# Mutating an antibody against a YcfA family protein

The target was a YcfA family protein from the bacterial candidate phyla, possibly just one domain of it: MKLPPSAKNITARRLISALKRDGFHLTTGRRGVLLFRHPDGRKVEVHFHHSGQTFPPKTLKAMIEDAAWTIEDLKRLKLIP

The starting binder was an antibody Fv, with heavy-chain (VH) and light-chain (VL) variable domains: VH: QVQLQESGPGLVAPSQSLSITCTVSGFSLTEVHINWVRQPPGKGLEWLGMILLNGKTNYNSALKSRLSISKDNSKSQVFLKMNSLHTDDTARYYCARSERLLLLYWGQGTTLTVSS VL: DIVLTQSPASLSASVGETVTITCRASGNIDTYFAWYQQKQGKSPQLLVYYASNLADGVPSRFSGSGSGTQYSLKINSLQPEDFGSYYCQHYYNLPWTFGGGTKLEIK

This is the structural model for those sequences.
């Protein structure tokens, strides 16, 4: 999946909020490592140091793929315009 | 029209392996999750596992060591494989489409009998 | 795994009666809960989702209710076409599990 340039601005705070809005719930959380699980079995690990952080492109792409999000999902979840 | 149809061997000996194919039409396997559910004769339903739209799989932990689910998006086919069959695996096997967590569309099922 | 205990296992009732089937979960499933009808020789059909929403085409004499760990399906004014088996199911987490079923027989 090719991410639009606007995706590089996704912060940890926004990503976590989007996961919760899409029905993922936190199952394990220690400082800097959160595991989100969806009732359909999807899992996303979010590794971050602070909530305003963005992510390297490869890391961001992996999390979006684990969430099984399309470009339309990113727009719906207000992660890109 | 959304349709799912299961096909399998019907009768298999114990200790052998099962392969059941779910052929779908009216939708793309890249947009939905496909589940496998079985029902022993005269008994209830057991969820076996699923393949997500992105190809990742989840299995019922009780059966995970014996199950494999895969798909071919271009052929509109989903495959259930199960090893080391027991007579307790005798059941009707269904594939069912889920989106937004709901099992709305089911195939008619195919019967597997495990017998000597 | 969350276990669904469905009761009764079987039920006989007359046309026009009201029946209730119950399902108890071994843990909170937060309304991630469904009811299915299965007529003999057929695949299951969704009746109710998210505990209380009727699936498309389901008659209004069916209703679902419940929260937390306790859920019910009610069928008002039972009709001859309502006989068959009923299954509860949760989809709160994996594995998704079903109740043991209720066989509804019309007198």
């Amino acid at each position: 999946m090719k991410l639009p340039p606007s995706a590089k601005n996704i912060t940890a705070r926004r990503l976590i909020s989007a996961l919760k809005r899409d029905g993922f719930h936190l199952t394990t959380g220690r400082r800097g490592v959160l595991l989100f699980r969806h009732p359909d079995g999807r899992k996303v690990e979010v590794h971050f140091h602070h909530s305003g952080q963005t992510f390297p492109p490869k890391t961001l792409k992996a999390m979006i793929e684990d969430a099984a999000w399309t470009i339309e999902d990113l727009k719906r979840l207000k992660l890109i315009p | 029209q959304v349709q799912l149809q299961e096909s399998g061997p019907g009768l298999v000996a114990p200790s052998q392996s099962l392969s059941i194919t779910c052929t779908v039409s009216g939708f793309s396997l890249t947009e939905v999750h496909i589940n496998w559910v079985r029902q022993p004769p005269g008994k209830g339903l057991e969820w076996l596992g699923m393949i997500l739209l992105n190809g990742k799989t989840n299995y019922n932990s009780a059966l995970k060591s014996r199950l494999s689910i895969s798909k071919d998006n271009s052929k509109s086919q989903v495959f259930l494989k199960m090893n080391s069959l027991h007579t307790d695996d005798t059941a009707r096997y269904y594939c069912a489409r889920s989106e937004r967590l709901l099992l709305l569309y089911w195939g008619q099922g195919t019967t597997l009998t495990v017998s000597s | 795994d969350i276990v669904l205990t469905q009761s009764p296992a079987s039920l006989s009732a007359s046309v026009g009666e009201t029946v209730t089937i119950t399902c108890r979960a071994s843990g909170n499933i937060d309304t991630y809960f469904a009811w299915y009808q299965q007529k003999q020789g057929k695949s299951p059909q969704l009746l109710v989702y998210y505990a209380s929403n009727l699936a498309d085409g389901v008659p209004s004499r069916f209703s679902g209710s419940g929260s937390g760990t306790q859920y019910s399906l009610k069928i008002n004014s039972l009709q001859p076409e309502d006989f068959g088996s009923y299954y509860c199911q949760h989809y709160y987490n994996l594995p998704w599990t079903f109740g043991g079923g209720t066989k509804l027989e019309i007198k």

Residues are numbered sequentially along each chain, not by an antibody numbering scheme. All structures and binding effects described here were computed, and none was tested experimentally.

The starting antibody covered the target's His38 to Arg42 stretch, where Pro39 and Asp40 form a loop between strands. Heavy-chain Leu101 and light-chain Tyr32, Leu94 and Trp96 gathered around this loop. From CDR-H2, heavy-chain Met50, Leu52 and Asn58 lay against target Asp40, Arg42 and Gly41, respectively.

The rest of CDR-H2 reached a neighboring patch. Heavy-chain Asn54 hydrogen-bonded to the backbone of target Glu65 and Lys56 formed a salt bridge with target Asp66, both in a helix, while Leu53 rested on target Ala68 in a loop.

## Light-chain Tyr32Val and Leu94Arg

The predicted binding outlook for light-chain Tyr32Val with Leu94Arg was negative. In the starting design, Tyr32 in CDR-L1 leaned on target Pro39, and Leu94 in CDR-L3 covered target Asp40 and Gly41. The mutant could not be placed reliably on the target, so its contacts were unknown.

Valine lacks the flat ring that lets tyrosine cover a proline, and arginine brings a long, charged side chain to a spot that had held a compact, nonpolar one. Either could have been responsible, and neither was kept.

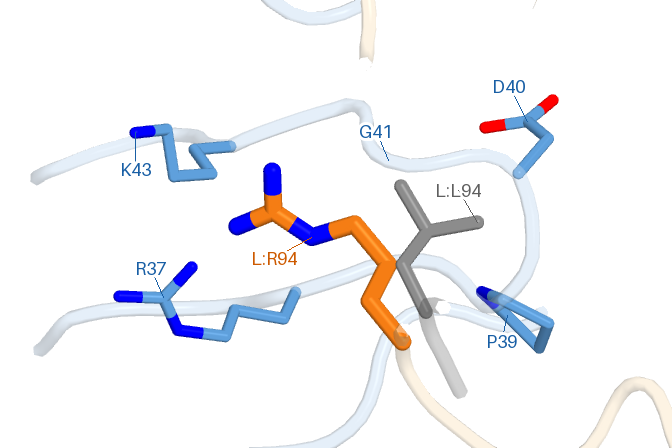
Light-chain Leu94Arg, overlaid on the earlier design's pose near target Pro39, Asp40 and Gly41, with the old side chain in gray, the new one in orange and target residues in blue. These views use one predicted model apiece and draw its polar contacts as dashes; the text counts only contacts that most of the models share.

## Light-chain Tyr91Leu

Next came light-chain Tyr91Leu, which enhanced modeled binding. Both the old and new side chains at this CDR-L3 position only grazed target Pro39, and heavy-chain Leu101 lost its contact with target Asp40.

These contacts did not explain the gain. The smaller leucine may have let the antibody's own loops settle differently. This mutant became the best design so far.

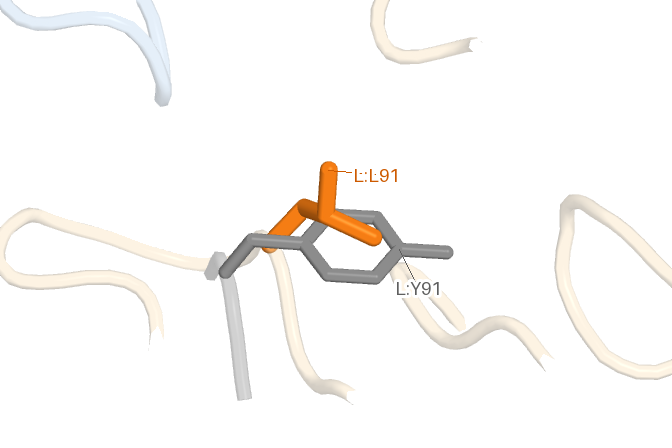
Light-chain Tyr91Leu, with no target residue close enough to be drawn.

## Heavy-chain Lys56Ser

With heavy-chain Lys56Ser in place, predicted binding fell. The lysine's salt bridge with target Asp66 disappeared, and serine found no consistent partner. Heavy-chain His33 gained a hydrogen bond to target Asp40, but that did not make up the difference.

Serine is short and neutral, so the likely cost was losing both the reach and the charge needed to meet the aspartate. Lys56 stayed.

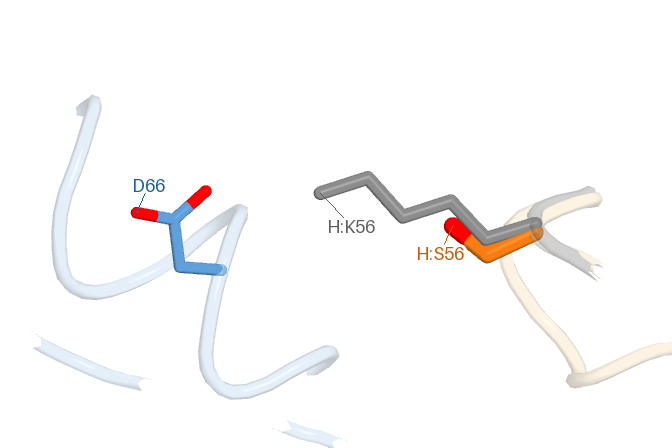
Heavy-chain Lys56Ser beside target Asp66.

## Heavy-chain Leu53Met

For heavy-chain Leu53Met, the computed verdict was worse binding. In the best design so far, Leu53 touched both Ala68 and Thr70 of the target, whereas methionine reached only Ala68. The hydrogen bond from heavy-chain His33 to target Asp40 appeared again.

Methionine is nonpolar like leucine, but unbranched and more flexible, and it may have fitted this loop less snugly. The mutation was dropped.

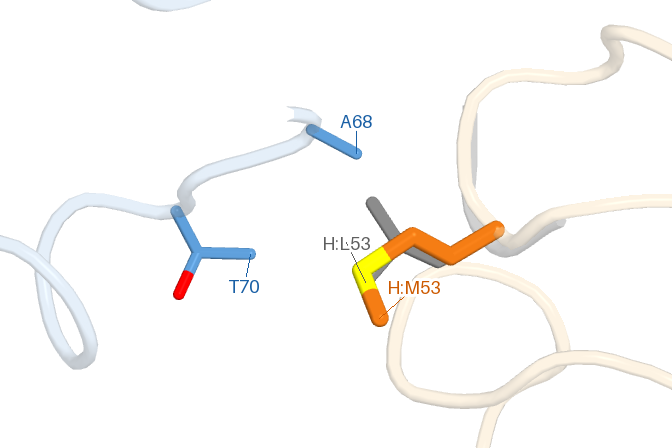
Heavy-chain Leu53Met near target Ala68 and Thr70.

## Heavy-chain Leu101Asp

Relative to the best design so far, heavy-chain Leu101Asp sharply lowered predicted affinity. The CDR-H3 leucine had nestled against target His38 and Pro39. With aspartate there, no dependable model of the complex emerged.

The two side chains have similar shapes but very different chemistry. Aspartate is costly to strip of water, and here it would also have brought a negative charge near target Asp40. Both effects plausibly contributed, and Leu101 was retained.

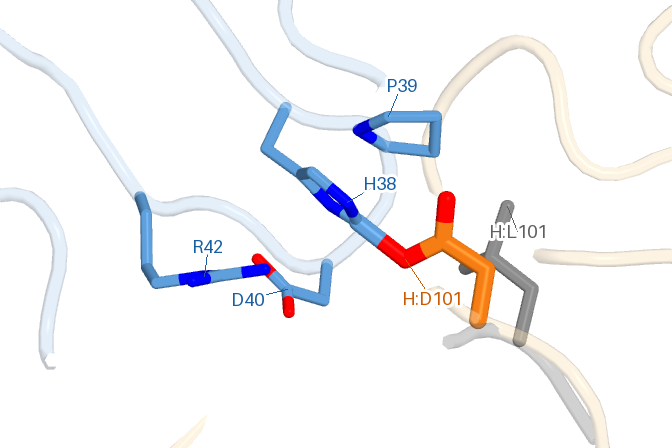
Heavy-chain Leu101Asp near target His38, Pro39, Asp40 and Arg42.

## Heavy-chain Leu53Phe and light-chain Trp96Tyr

Heavy-chain Leu53Phe was paired with light-chain Trp96Tyr, and expected affinity worsened greatly. Leu53 had lain against target Ala68 and Thr70. Trp96, in CDR-L3, had hydrogen-bonded to the backbone of target Pro39 while covering Pro39 and Asp40. The mutant's position on the target was too uncertain to read new contacts.

Phenylalanine might have been too bulky, or tyrosine might have failed to put its hydroxyl where the tryptophan's ring NH had been. The pairing could not distinguish these possibilities, and both mutations were discarded.

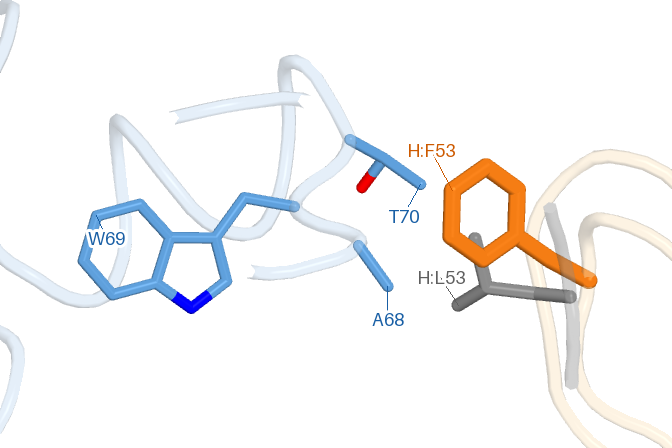
Heavy-chain Leu53Phe near target Ala68, Trp69 and Thr70.

## Light-chain Leu94Tyr

Light-chain Leu94Tyr had a strongly negative outlook for predicted binding. Leucine had sat against target Asp40 and Gly41, while the tyrosine mutant gave no trustworthy binding arrangement.

Because glycine has no side chain, a partner can come very close to its backbone. A large, rigid ring may simply not have fitted where leucine did. Leu94 remained.

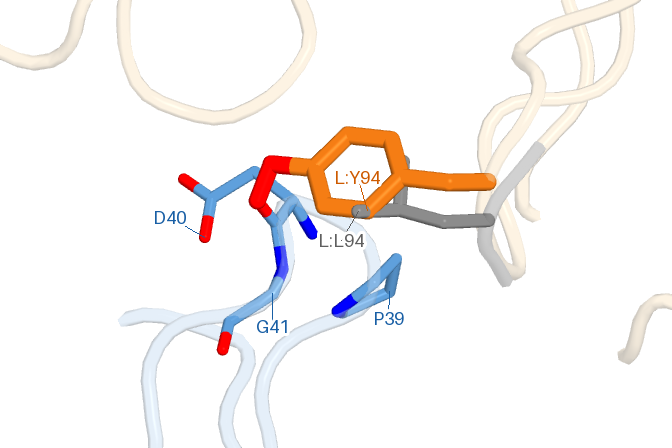
Light-chain Leu94Tyr near target Pro39, Asp40 and Gly41.

## Heavy-chain Leu53Asn and light-chain Tyr92His

Heavy-chain Leu53Asn and light-chain Tyr92His were examined together, and modeled binding was greatly enhanced. Asn53 traded the leucine's nonpolar contacts with target Ala68 and Thr70 for a hydrogen bond to the Ala68 backbone. In CDR-L3, His92 merely brushed target Pro39, as the tyrosine had.

Loops often leave backbone groups free to pair, and asparagine offers an amide on a side chain about the size of leucine's. That made the new hydrogen bond an appealing explanation, although the gain could not be assigned to either mutation alone. Both joined light-chain Leu91 in the best design so far.

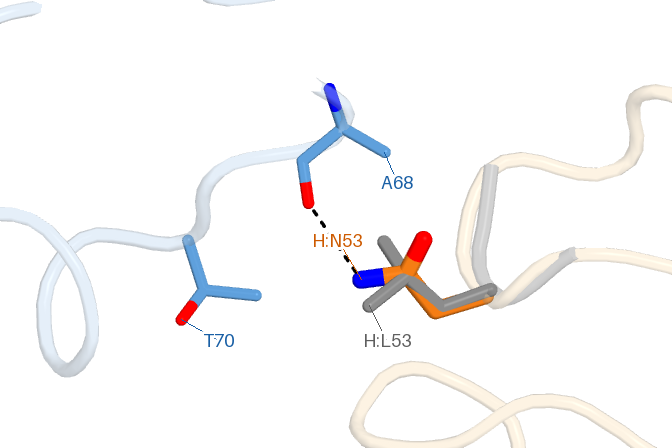
Heavy-chain Leu53Asn near target Ala68 and Thr70.

## Heavy-chain His33Gln

With heavy-chain His33Gln, predicted binding stayed about level. The CDR-H1 histidine had made only glancing contact with target Asp40 and Arg42, whereas glutamine lay against Asp40 and hydrogen-bonded to it. A close approach between two positive residues, heavy-chain Arg100 and target Arg76, also disappeared.

Both changes looked helpful, so the contacts did not explain the flat result. One possibility is that the new hydrogen bond only replaced one that Asp40 would otherwise make with water. The mutation was not carried forward.

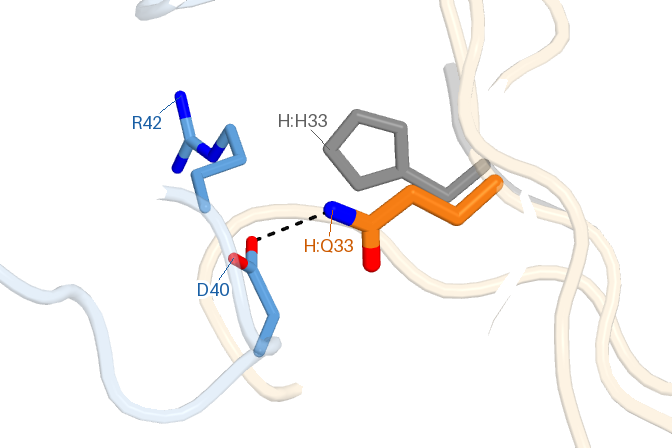
Heavy-chain His33Gln near target Asp40 and Arg42.

## Light-chain Tyr32Phe

The prediction for light-chain Tyr32Phe was weaker binding. In the best design so far, Tyr32 touched target Pro39 and also His25, a strand residue to which it made a hydrogen bond. Phenylalanine kept the Pro39 contact but lost His25 altogether.

The two side chains differ only by a hydroxyl, which suggested that this group earned its place by reaching the histidine. Tyr32 was kept.

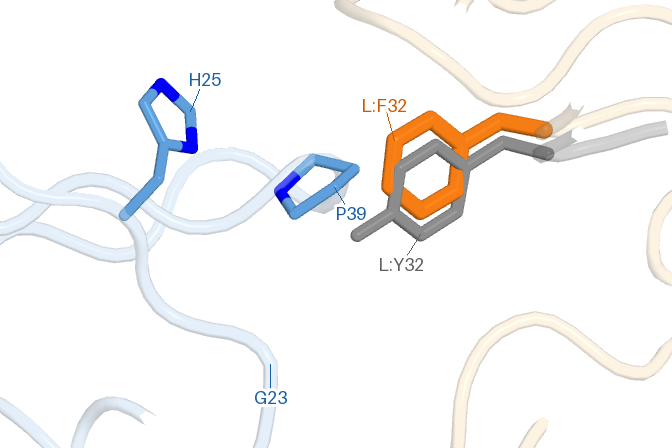
Light-chain Tyr32Phe near target Gly23, His25 and Pro39.

## Light-chain Trp96Leu

Compared with the best design so far, light-chain Trp96Leu lowered computed affinity by a wide margin. Tryptophan had hydrogen-bonded to the backbone of target Pro39 and pressed against Asp40. With leucine, the model could not settle on how the proteins met.

Leucine offers neither a side-chain hydrogen-bond donor nor a broad ring. Tyrosine has both in a different geometry, yet the earlier pair containing Trp96Tyr also fared badly, consistent with a need for tryptophan's particular shape. Trp96 stayed.

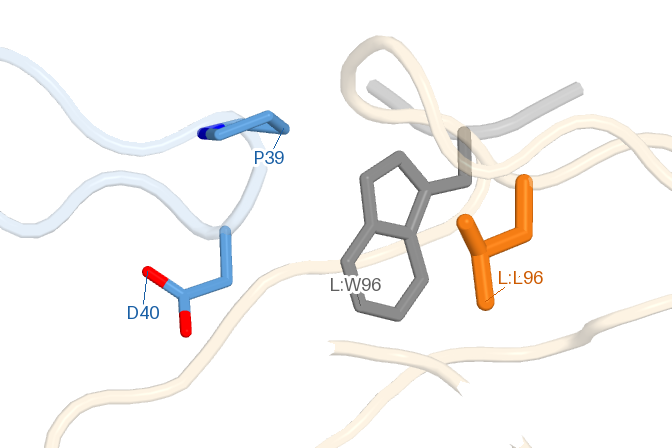
Light-chain Trp96Leu near target Pro39 and Asp40.

## Heavy-chain Asn53Ser and light-chain Leu94Val

Heavy-chain Asn53Ser was combined with light-chain Leu94Val, and predicted affinity worsened. Serine lost the asparagine's hydrogen bond to the target Ala68 backbone and hardly reached that residue. Val94 preserved the leucine's contacts with target Asp40 and Gly41. Elsewhere, heavy-chain His33 gained a hydrogen bond and closer contact with Asp40, while light-chain Tyr32 no longer rested against target His25.

Serine may have been too short to bridge the gap, but a cost from valine could not be excluded. Neither mutation was kept.

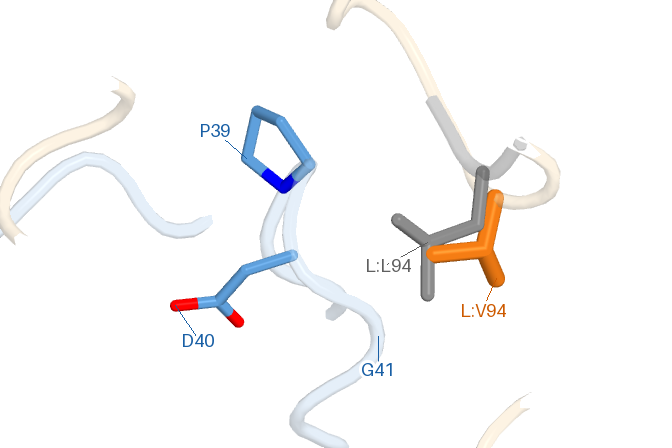
Light-chain Leu94Val near target Pro39, Asp40 and Gly41.

## Heavy-chain Asn53Ile

The modeled outlook for binding with heavy-chain Asn53Ile was strongly negative. Isoleucine still touched target Ala68, but its side chain could not hydrogen-bond to the backbone as asparagine's had. Once more, heavy-chain His33 gained a hydrogen bond to target Asp40 without rescuing the mutant.

This single mutation gave the clearest evidence for asparagine here. Together with the leucine, methionine and serine results, it suggested that the position benefited from a polar group long enough to reach the backbone. Asn53 remained.

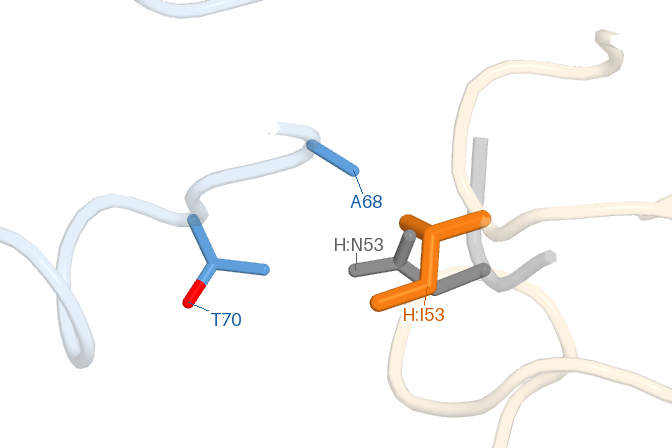
Heavy-chain Asn53Ile near target Ala68 and Thr70.

## Heavy-chain Lys56Arg and Leu101Phe

Heavy-chain Lys56Arg and Leu101Phe were tried together, and predicted binding was greatly diminished. Arg56 maintained the salt bridge with target Asp66, and Phe101 met target His38 and Pro39 just as leucine had.

The unchanged partners left the drop unexplained. Both replacements were bulkier and may have strained the fit, but their effects could not be separated. Lys56 and Leu101 were retained.

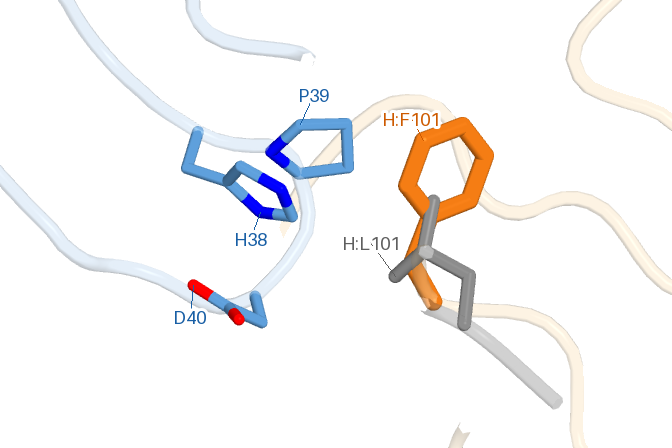
Heavy-chain Leu101Phe near target His38, Pro39 and Asp40.

## Heavy-chain His33Phe

With heavy-chain His33Phe in place, predicted binding rose. Where histidine had only skimmed target Asp40 and Arg42, phenylalanine lay against Arg42 and Ala68.

A phenyl ring can sit favorably along an arginine side chain and cover an alanine's methyl group. Since glutamine's hydrogen bond to Asp40 had brought no gain, filling the space between Arg42 and Ala68 seemed the more useful role for this position. The mutation was kept.

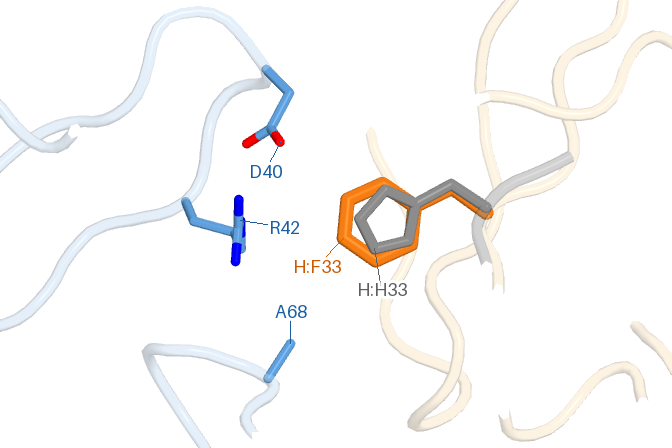
Heavy-chain His33Phe near target Asp40, Arg42 and Ala68.

## The resulting antibody

The best design overall carried heavy-chain His33Phe and Leu53Asn with light-chain Tyr91Leu and Tyr92His. It was predicted to bind far better than the starting antibody, and its interface was modeled with confidence.

Its sequence was: VH: QVQLQESGPGLVAPSQSLSITCTVSGFSLTEVFINWVRQPPGKGLEWLGMILNNGKTNYNSALKSRLSISKDNSKSQVFLKMNSLHTDDTARYYCARSERLLLLYWGQGTTLTVSS VL: DIVLTQSPASLSASVGETVTITCRASGNIDTYFAWYQQKQGKSPQLLVYYASNLADGVPSRFSGSGSGTQYSLKINSLQPEDFGSYYCQHLHNLPWTFGGGTKLEIK

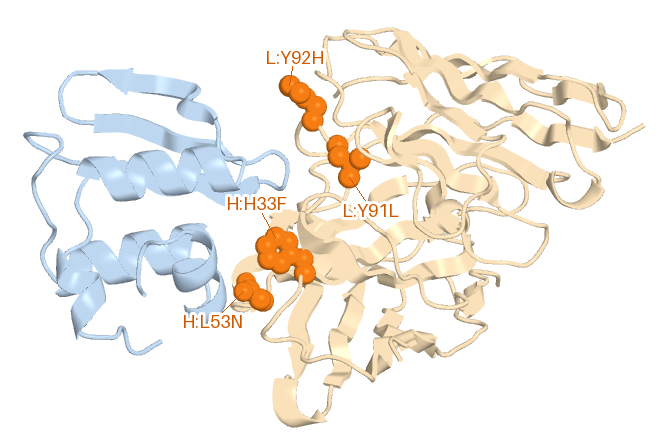
The whole final complex, with the target in pale blue, the antibody in pale orange and side chains that differ from the start as orange spheres.

## What this target wants from a binder

Around the target's Pro39 and Asp40 loop, the predictions favored a close fit with specific side chains: light-chain Trp96 to hydrogen-bond with the backbone, leucines at heavy-chain 101 and light-chain 94 for nonpolar contact, and light-chain Tyr32 to cover Pro39 while reaching target His25.

On the neighboring patch, they favored heavy-chain Asn53 for the target's Ala68 backbone, Lys56 for its Asp66, and Phe33 between its Arg42 and Ala68. Light-chain Leu91 helped for unclear reasons, and light-chain His92 was never tested alone. Heavy-chain Met50, Leu52, Asn54 and Asn58 also contacted the target but were never varied, nor was Arg100, which still sat close to the like-charged target Arg76.

The predictions argued against an acid at heavy-chain 101, a large ring at light-chain 94, a nonpolar side chain in place of heavy-chain Asn53, and giving up light-chain Trp96, the light-chain Tyr32 hydroxyl or the heavy-chain Lys56 charge. They also gave no reason to pursue a hydrogen bond from heavy-chain 33 to target Asp40, which appeared repeatedly but never in a mutant that improved.